Engineer: The target is a bAvd-like domain-containing protein from Bacillota, with this sequence: MESNKSNLVIYQKYMELIEYTNNILRKYPKSETFALVKECKSTLYAGLRLLIYAIKAYQKNDKLKYLNELDTNLHILKVHIRLSYKYKYISMQNYQTWSSLITNICNMLGGWINSCQKR

The starting binder is a nanobody: QVQLVETGGGLVQPGGSLRLSCTASGFRFNKYAMNWVRQAPGKGLEWLSSITNDGFFSTYADSVKGRFTISRDNAKNTLYLQMNSLQPDDTAVYFCARTDFTGGKGTMAYWGQGTQVTVSS

The two are predicted to dock like this:
């Protein structure tokens, strides 16, 4: 039942990431609506889908597959936020907060992947 | 327990170089922006540089821009400051500090003990 509590925590952190990401993307120029903004939202919500599949998966190998795909997806999101800062759409404080949210989930995901591999 | 330990200080001649290190323990280093700050004798604290948690972006005070370079190695939990073209006015105790962002505002709540840098003939 620690796995159930851990699933709840990572789910709650992902919901926080969704909320922060949606708020920050509202500030982007219209030219990005169907470019960086669209890509960022698509990556964000695809990650949520992967998280739910990983939580629900019964077999270890299926769970590891979803977890590894989610990890890759989060790294793509990190690239999106680097571009956002480079293009000056967000402040350094915004970048650091966003990067910290993503990294926190990546750290939890790394622990989950390691746990699944040892079983 | 959060611990930050600076090393690499010492005596150097004007125009010389030093590289400072700050080793972190007791927390997830890769989550936090990090800073270098100095205090010259009889003076207040002077912020020098910050680096993002992932190391991709850095900022510098005008007084050190072009001479100092901040970097980090997250695999080694270590923050660095490369200092070139040192002058007597750079004589100070140098501290590393962790930035905690609360409500979008960064504060430096955790500091090391500092390392002395002395620039003198």
């Amino acid at each position: 039942m620690e796995s159930n509590k851990s699933n709840l925590v990572i789910y709650q952190k992902y919901m926080e990431l969704i909320e922060y990401t949606n708020n920050i993307l509202r500030k982007y120029p219209k030219s990005e609506t169907f470019a960086l903004v669209k890509e960022c939202k698509s990556t964000l919500y695809a990650g949520l889908r992967l998280l739910i599949y990983a939580i629900k998966a019964y077999q270890k190998n299926d769970k590891l597959k979803y977890l590894n795909e989610l990890d890759t997806n989060l790294h793509i999101l990190k690239v999106h936020i680097r571009l956002s800062y480079k293009y000056k759409y967000i402040s350094m404080q915004n970048y650091q907060t966003w990067s910290s949210l993503i990294t926190n989930i990546c750290n939890m995901l790394g622990g989950w992947i390691n746990s699944c591999q040892k079983r | 327990q959060v611990q930050l330990v600076e090393t690499g200080g010492g005596l150097v001649q004007p125009g010389g170089s030093l590289r400072l290190s700050c080793t972190a323990s007791g927390f997830r280093f890769n989550k936090y922006a990090m800073n270098w700050v100095r205090q010259a004798p009889g003076k207040g604290l002077e912020w020098l540089s910050s680096i993002t948690n992932d190391g991709f972006f850095s900022t510098y005070a005008d007084s050190v821009k072009g001479r100092f370079t901040i970097s980090r190695d997250n695999a080694k939990n270590t923050l660095y400051l490369q200092m070139n073209s040192l002058q007597p006015d750079d004589t100070a105790v140098y501290f590393c500090a962790r930035t905690d962002f609360t409500g979008g505002k960064g504060t430096m709540a955790y500091w090391g003990q500092g390392t002395q840098v002395t620039v003198s003939s």

How does it sit?

Analyst: It lies against a helical surface. Every structure and effect on binding here is a computer prediction, not a measurement. Numbering runs sequentially along each chain, without an antibody scheme.

In the binder's CDR1 loop, N30, K31 and A33 meet target Q96, S100, N104 and N107. In CDR2, T52, F56, F57 and T59 cover target R82, Y85, M92 and Y95. Binder N53 hydrogen-bonds to target S99 and T103, while binder D54 bonds to target Y95 and forms a salt bridge with R82. From CDR3, F101 and G104 reach target Q93.

Engineer: What does the first swap, K105→T in CDR3, do?

Analyst: Computed binding stays about level. Lysine and threonine both only graze target Q93, so there seems to be little to gain or lose. The starting design remains the running best.

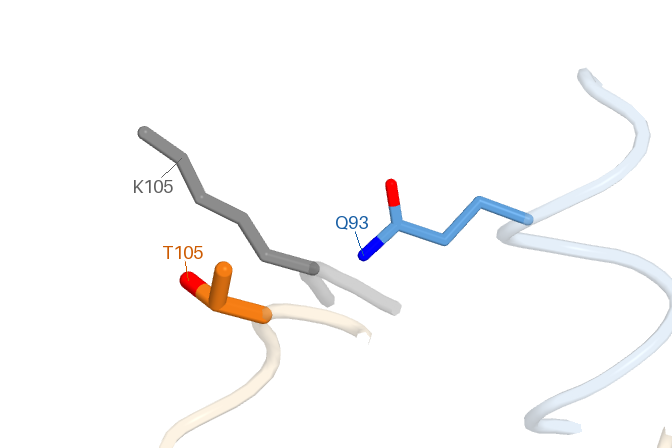
K105→T beside target Q93, with the old side chain gray, the new one orange and target residues blue. Only one of the repeated predictions is pictured each time, with dashes for its possible hydrogen bonds; the text follows the consensus of the predictions, so the two can differ.

Engineer: And F56→R, in CDR2?

Analyst: Computed binding goes down sharply. The phenylalanine rests against target R82, and an arginine would bring positive charge toward positive charge. Repulsion is plausible, but the variant has no reliable pose in which to check it.

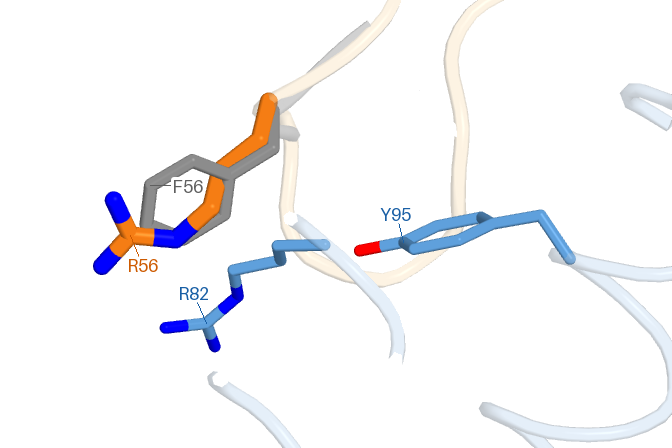
F56→R laid onto the earlier design's pose, with target R82 and Y95.

Engineer: What about A33→L in CDR1?

Analyst: Computed binding goes up. Both residues lie against target Q96, but leucine has more nonpolar surface and probably fills the space beside the glutamine better. This becomes the running best, so L33 carries forward.

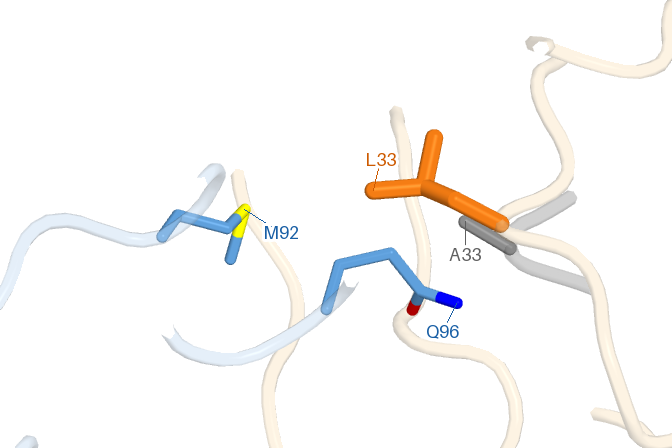
A33→L with target M92 and Q96.

Engineer: On that design, how does F56→L fare?

Analyst: It sends computed binding down. Leucine still touches target R82, so contact alone is apparently not enough. A flat aromatic ring can interact favorably with arginine's charged group in a way that leucine cannot, which may be the difference.

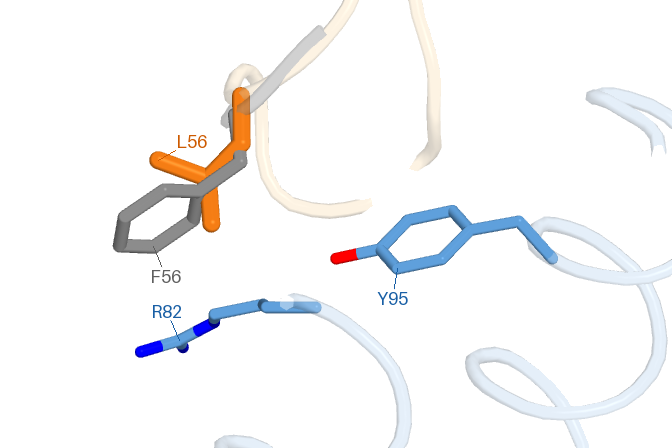
F56→L near target R82 and Y95.

Engineer: What happens with D54→R, also in CDR2?

Analyst: Computed binding goes down a long way. In the running best, the aspartate sits against target Y95 and hydrogen-bonds to it. The variant cannot be placed with confidence, so I can only infer that a long, positive side chain suits this spot near target R82 poorly.

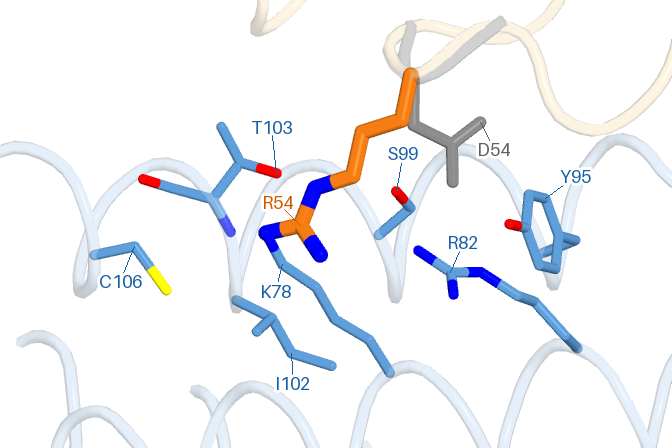
D54→R overlaid on the earlier design's pose, among target residues including R82, Y95 and S99.

Engineer: Back in CDR1, what does L33→V give?

Analyst: Down goes computed binding. Valine leans on target M92 and keeps to Q96 through a backbone hydrogen bond, without leucine's packing there. Binder N53 and F101 gain contacts, but binder R28 and N30 lose theirs with target N107, and binder K31 loses its backbone bond to target S100. The shorter, branched residue may seat the loop differently.

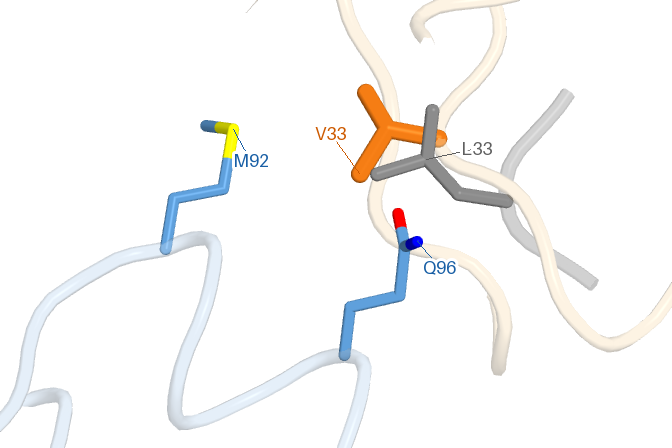
L33→V beside target M92 and Q96.

Engineer: And F56→R, now with L33 in place?

Analyst: Computed binding goes down here too. This time there is a pose to read, and the new arginine lies against target R82 with the two positive charges close together. That supports repulsion as an explanation, on top of the loss of the ring.

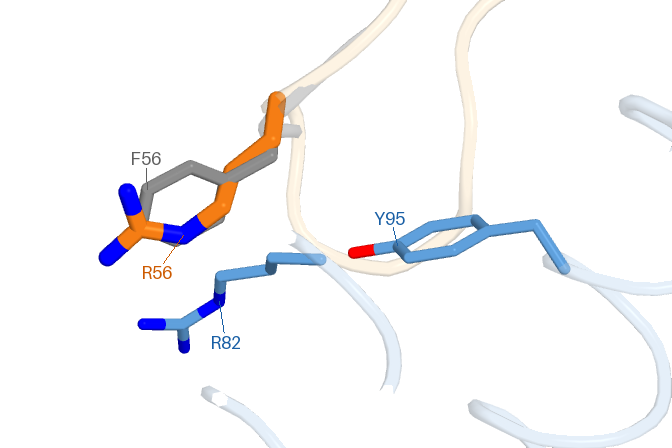
F56→R with target R82 and Y95.

Engineer: How about the polar swap L33→N?

Analyst: That takes computed binding down steeply. Asparagine keeps the packing against target Q96 and adds hydrogen bonds to it. However, binder K31 loses its own backbone bond to that glutamine, and binder R28 and N30 again let go of target N107. Local bonds apparently do not repay the losses along CDR1, and leucine stays.

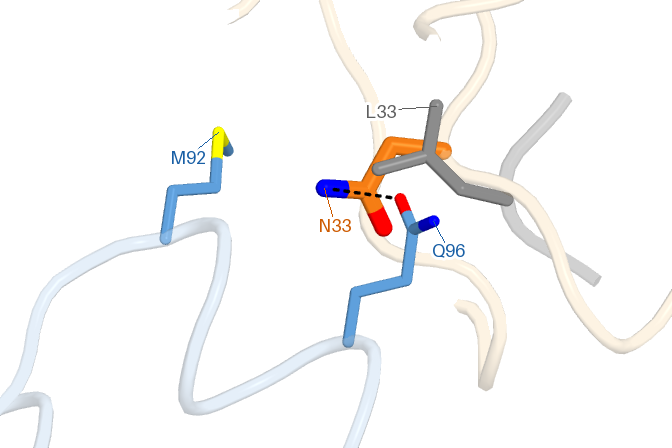
L33→N near target M92 and Q96.

Engineer: What does F57→Y do in CDR2?

Analyst: Computed binding is essentially unchanged. Either ring lies against target R82, Y85 and Y95, and tyrosine adds a hydrogen bond to the backbone of R82. That bond may only offset the cost of taking the hydroxyl out of water. The running best keeps phenylalanine.

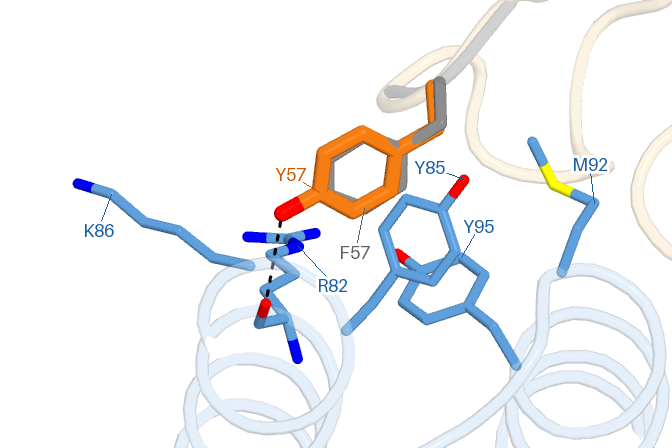
F57→Y among target R82, Y85, K86, M92 and Y95.

Engineer: The next step is N30→S, in CDR1. What happens?

Analyst: Computed binding goes down. Asparagine touches target T103 and hydrogen-bonds to N107, whereas serine hardly reaches either, probably because it is too short. Binder K31 also comes away from target N104. New bonds from binder R28 to target N104 and from binder D54 to target S99 do not appear to compensate.

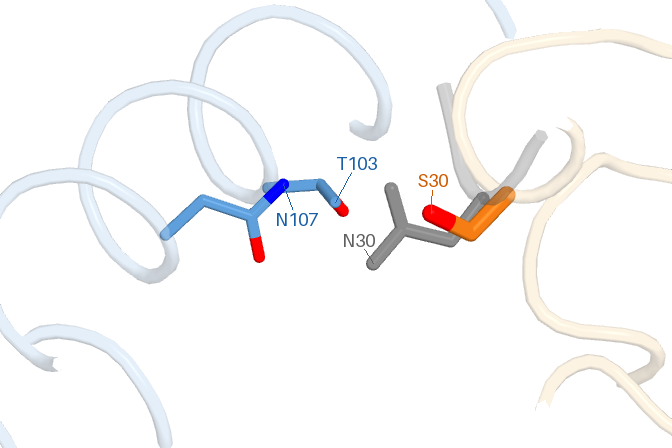
N30→S with target T103 and N107.

Engineer: And G104→A in CDR3?

Analyst: With that swap, computed binding goes down. Both residues make the same backbone hydrogen bond to target Q93, so the contacts do not explain it. Glycine may allow a loop shape that alanine strains.

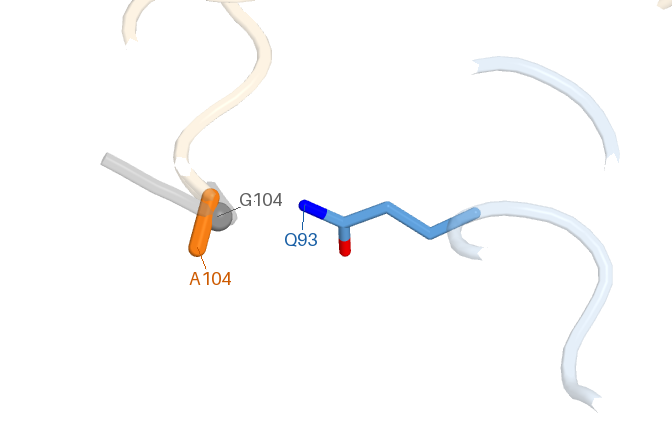
G104→A beside target Q93.

Engineer: What about K31→L in CDR1?

Analyst: Computed binding goes up by a wide margin. The backbone bonds to target Q96 and S100 persist, and leucine rests on both T103 and N104, where lysine rests only on N104. A compact nonpolar side chain plausibly fits against the threonine's methyl group better than a flexible, charged one. Although binder R28 loses its contact with target N107, this is the new running best, carrying L31 and L33.

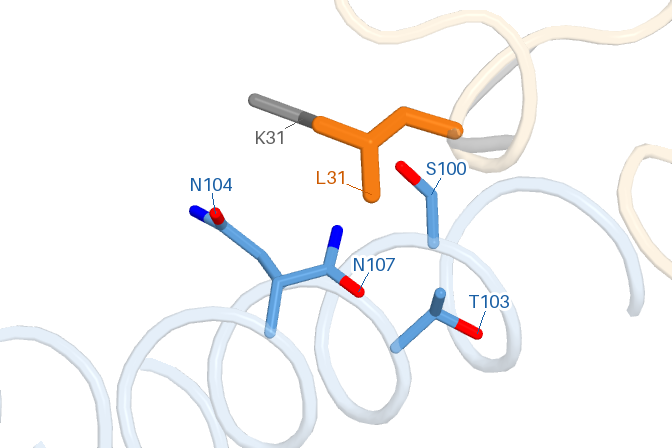
K31→L with target S100, T103, N104 and N107.

Engineer: From there, how does D54→N fare in CDR2?

Analyst: It brings computed binding far down. The aspartate now hydrogen-bonds to both target Y95 and S99, while the asparagine variant yields no dependable pose. Since the two are nearly the same size, and arginine also does badly here, the negative charge probably matters.

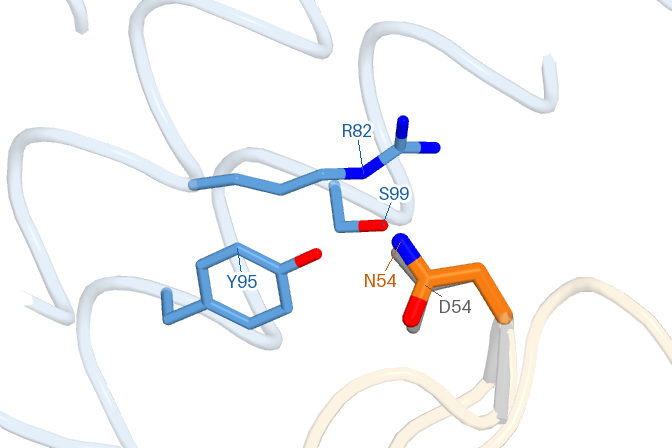
D54→N laid onto the earlier design's pose, with target R82, Y95 and S99.

Engineer: And next door, N53→L?

Analyst: Computed binding goes down. Leucine keeps the backbone bond to target Q96 and lies against Q96, S99 and S100, but cannot make asparagine's side-chain hydrogen bonds to target S99 and T103. Those hydroxyls seem to need a polar partner at this position.

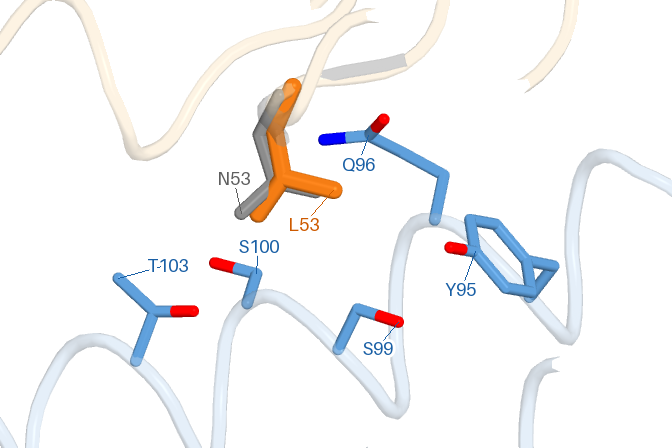
N53→L among target Y95, Q96, S99, S100 and T103.

Engineer: What does a larger ring do, with F57→W?

Analyst: Computed binding holds roughly steady. Phenylalanine touches target R82, Y85, K86 and Y95, and tryptophan keeps all but R82. Taken with tyrosine, this suggests the patch accepts several aromatic shapes. The running best is unchanged.

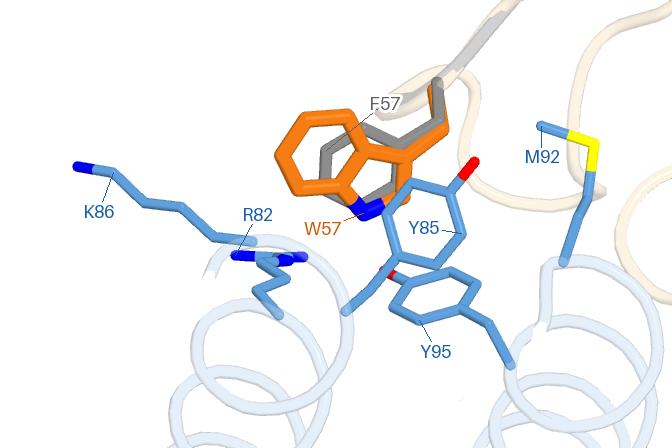
F57→W with target R82, Y85, K86, M92 and Y95.

Engineer: Returning to CDR1, what about L31→N?

Analyst: Computed binding goes down heavily. The backbone bonds to target Q96 and S100 survive, but the packing against T103 and N104 disappears, and binder F57 loses touch with target K86. Asparagine is close to leucine in size, which points to nonpolar character as part of what leucine offers.

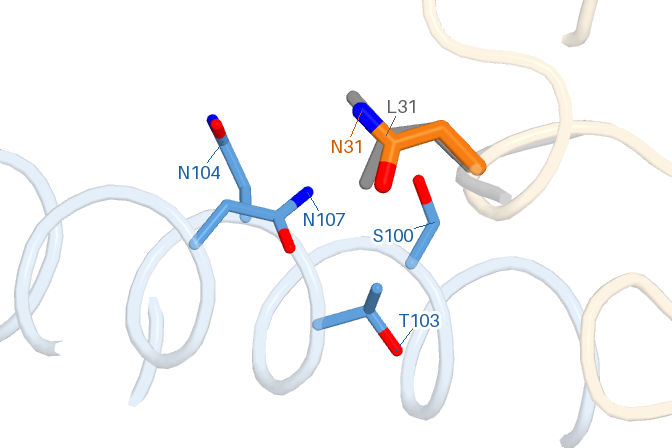
L31→N near target S100, T103, N104 and N107.

Engineer: And L31→S?

Analyst: Computed binding goes down, though less than with asparagine. Serine also gives up leucine's packing, but it hydrogen-bonds to target N104. Binder R28 regains target N107, and binder N53 adds a bond to target Q96. Those gains may soften the loss.

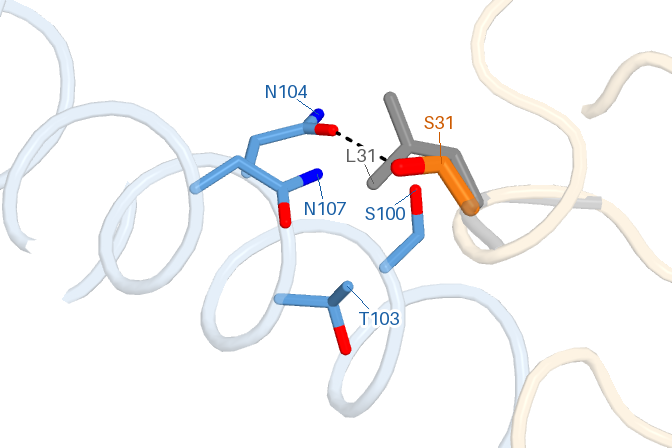
L31→S beside target S100, T103, N104 and N107.

Engineer: How does L31→F compare with the running best?

Analyst: It drives computed binding down sharply. The ring touches target N104 but not T103. Elsewhere, binder N30 loses its bond to target N107, and binder N53 and F57 lose packing against target S99 and K86, respectively. The ring may be too bulky to let its neighbors settle, so being nonpolar is not enough.

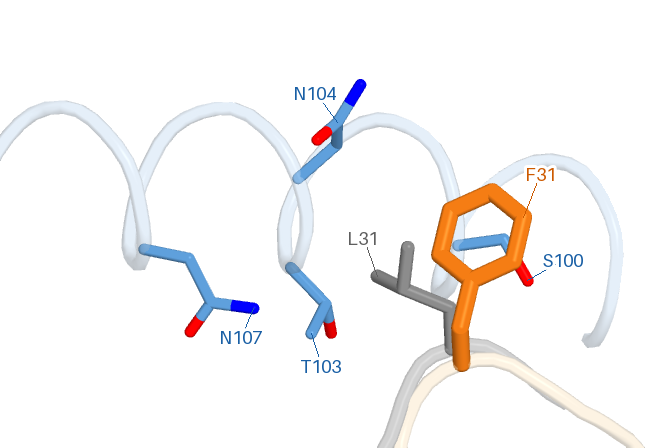
L31→F with target S100, T103, N104 and N107.

Engineer: What happens with G106→Y in CDR3?

Analyst: Computed binding hardly moves. Glycine only brushes target Q93, whereas tyrosine lies against it and hydrogen-bonds to its backbone and to target T97. Meanwhile, binder F101 loses its packing against target Q93 and Q96. It looks like one set of contacts traded for another, and the swap is not kept.

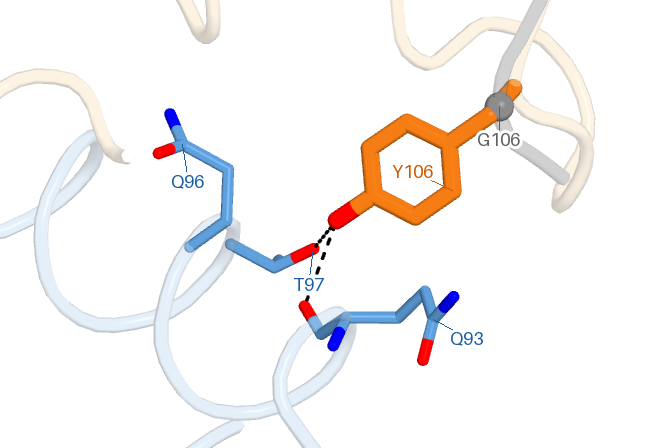
G106→Y near target Q93, Q96 and T97.

Engineer: Which design comes out best overall?

Analyst: The one carrying A33→L and K31→L, with a confidently modelled interface and computed binding far above that of the start. Its sequence is: QVQLVETGGGLVQPGGSLRLSCTASGFRFNLYLMNWVRQAPGKGLEWLSSITNDGFFSTYADSVKGRFTISRDNAKNTLYLQMNSLQPDDTAVYFCARTDFTGGKGTMAYWGQGTQVTVSS

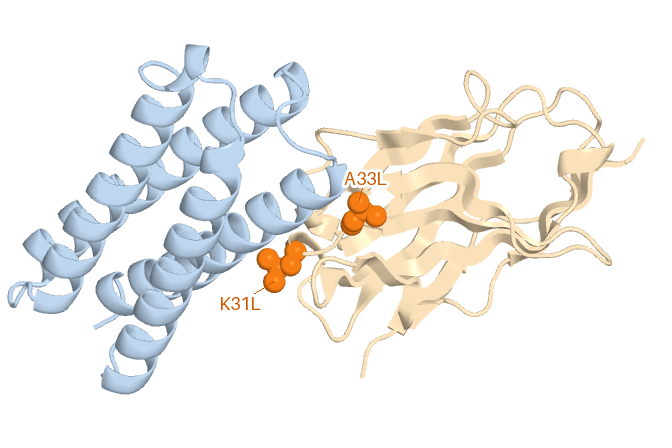
The whole final complex, with the target pale blue, the binder pale orange and the side chains that differ from the start as orange spheres.

Engineer: So what does this target want from a binder?

Analyst: In CDR1, the predictions favor medium-sized nonpolar side chains: leucine at binder position 31 against target T103 and N104, and leucine at 33 against target Q96. Around them they favor particular polar partners, with binder N30 bonding to target N107, binder N53 to target S99 and T103, and the negatively charged binder D54 to target Y95 and S99.

They also favor phenylalanine at binder position 56, against target R82, and glycine at binder position 104. Binder position 57 accepts phenylalanine, tyrosine or tryptophan, and the swaps at 105 and 106 make little difference. Binder T52, T59 and F101 add packing, but their preferences are untested.

For predicted binding, avoid arginine at binder positions 54 and 56, losing the charge at 54, shortening 30 or making 53 nonpolar. Polar or bulky aromatic residues at 31, and smaller or polar ones at 33, are also disfavored. Judge a new hydrogen bond by what happens around it, since several variants gain one without any rise in computed binding.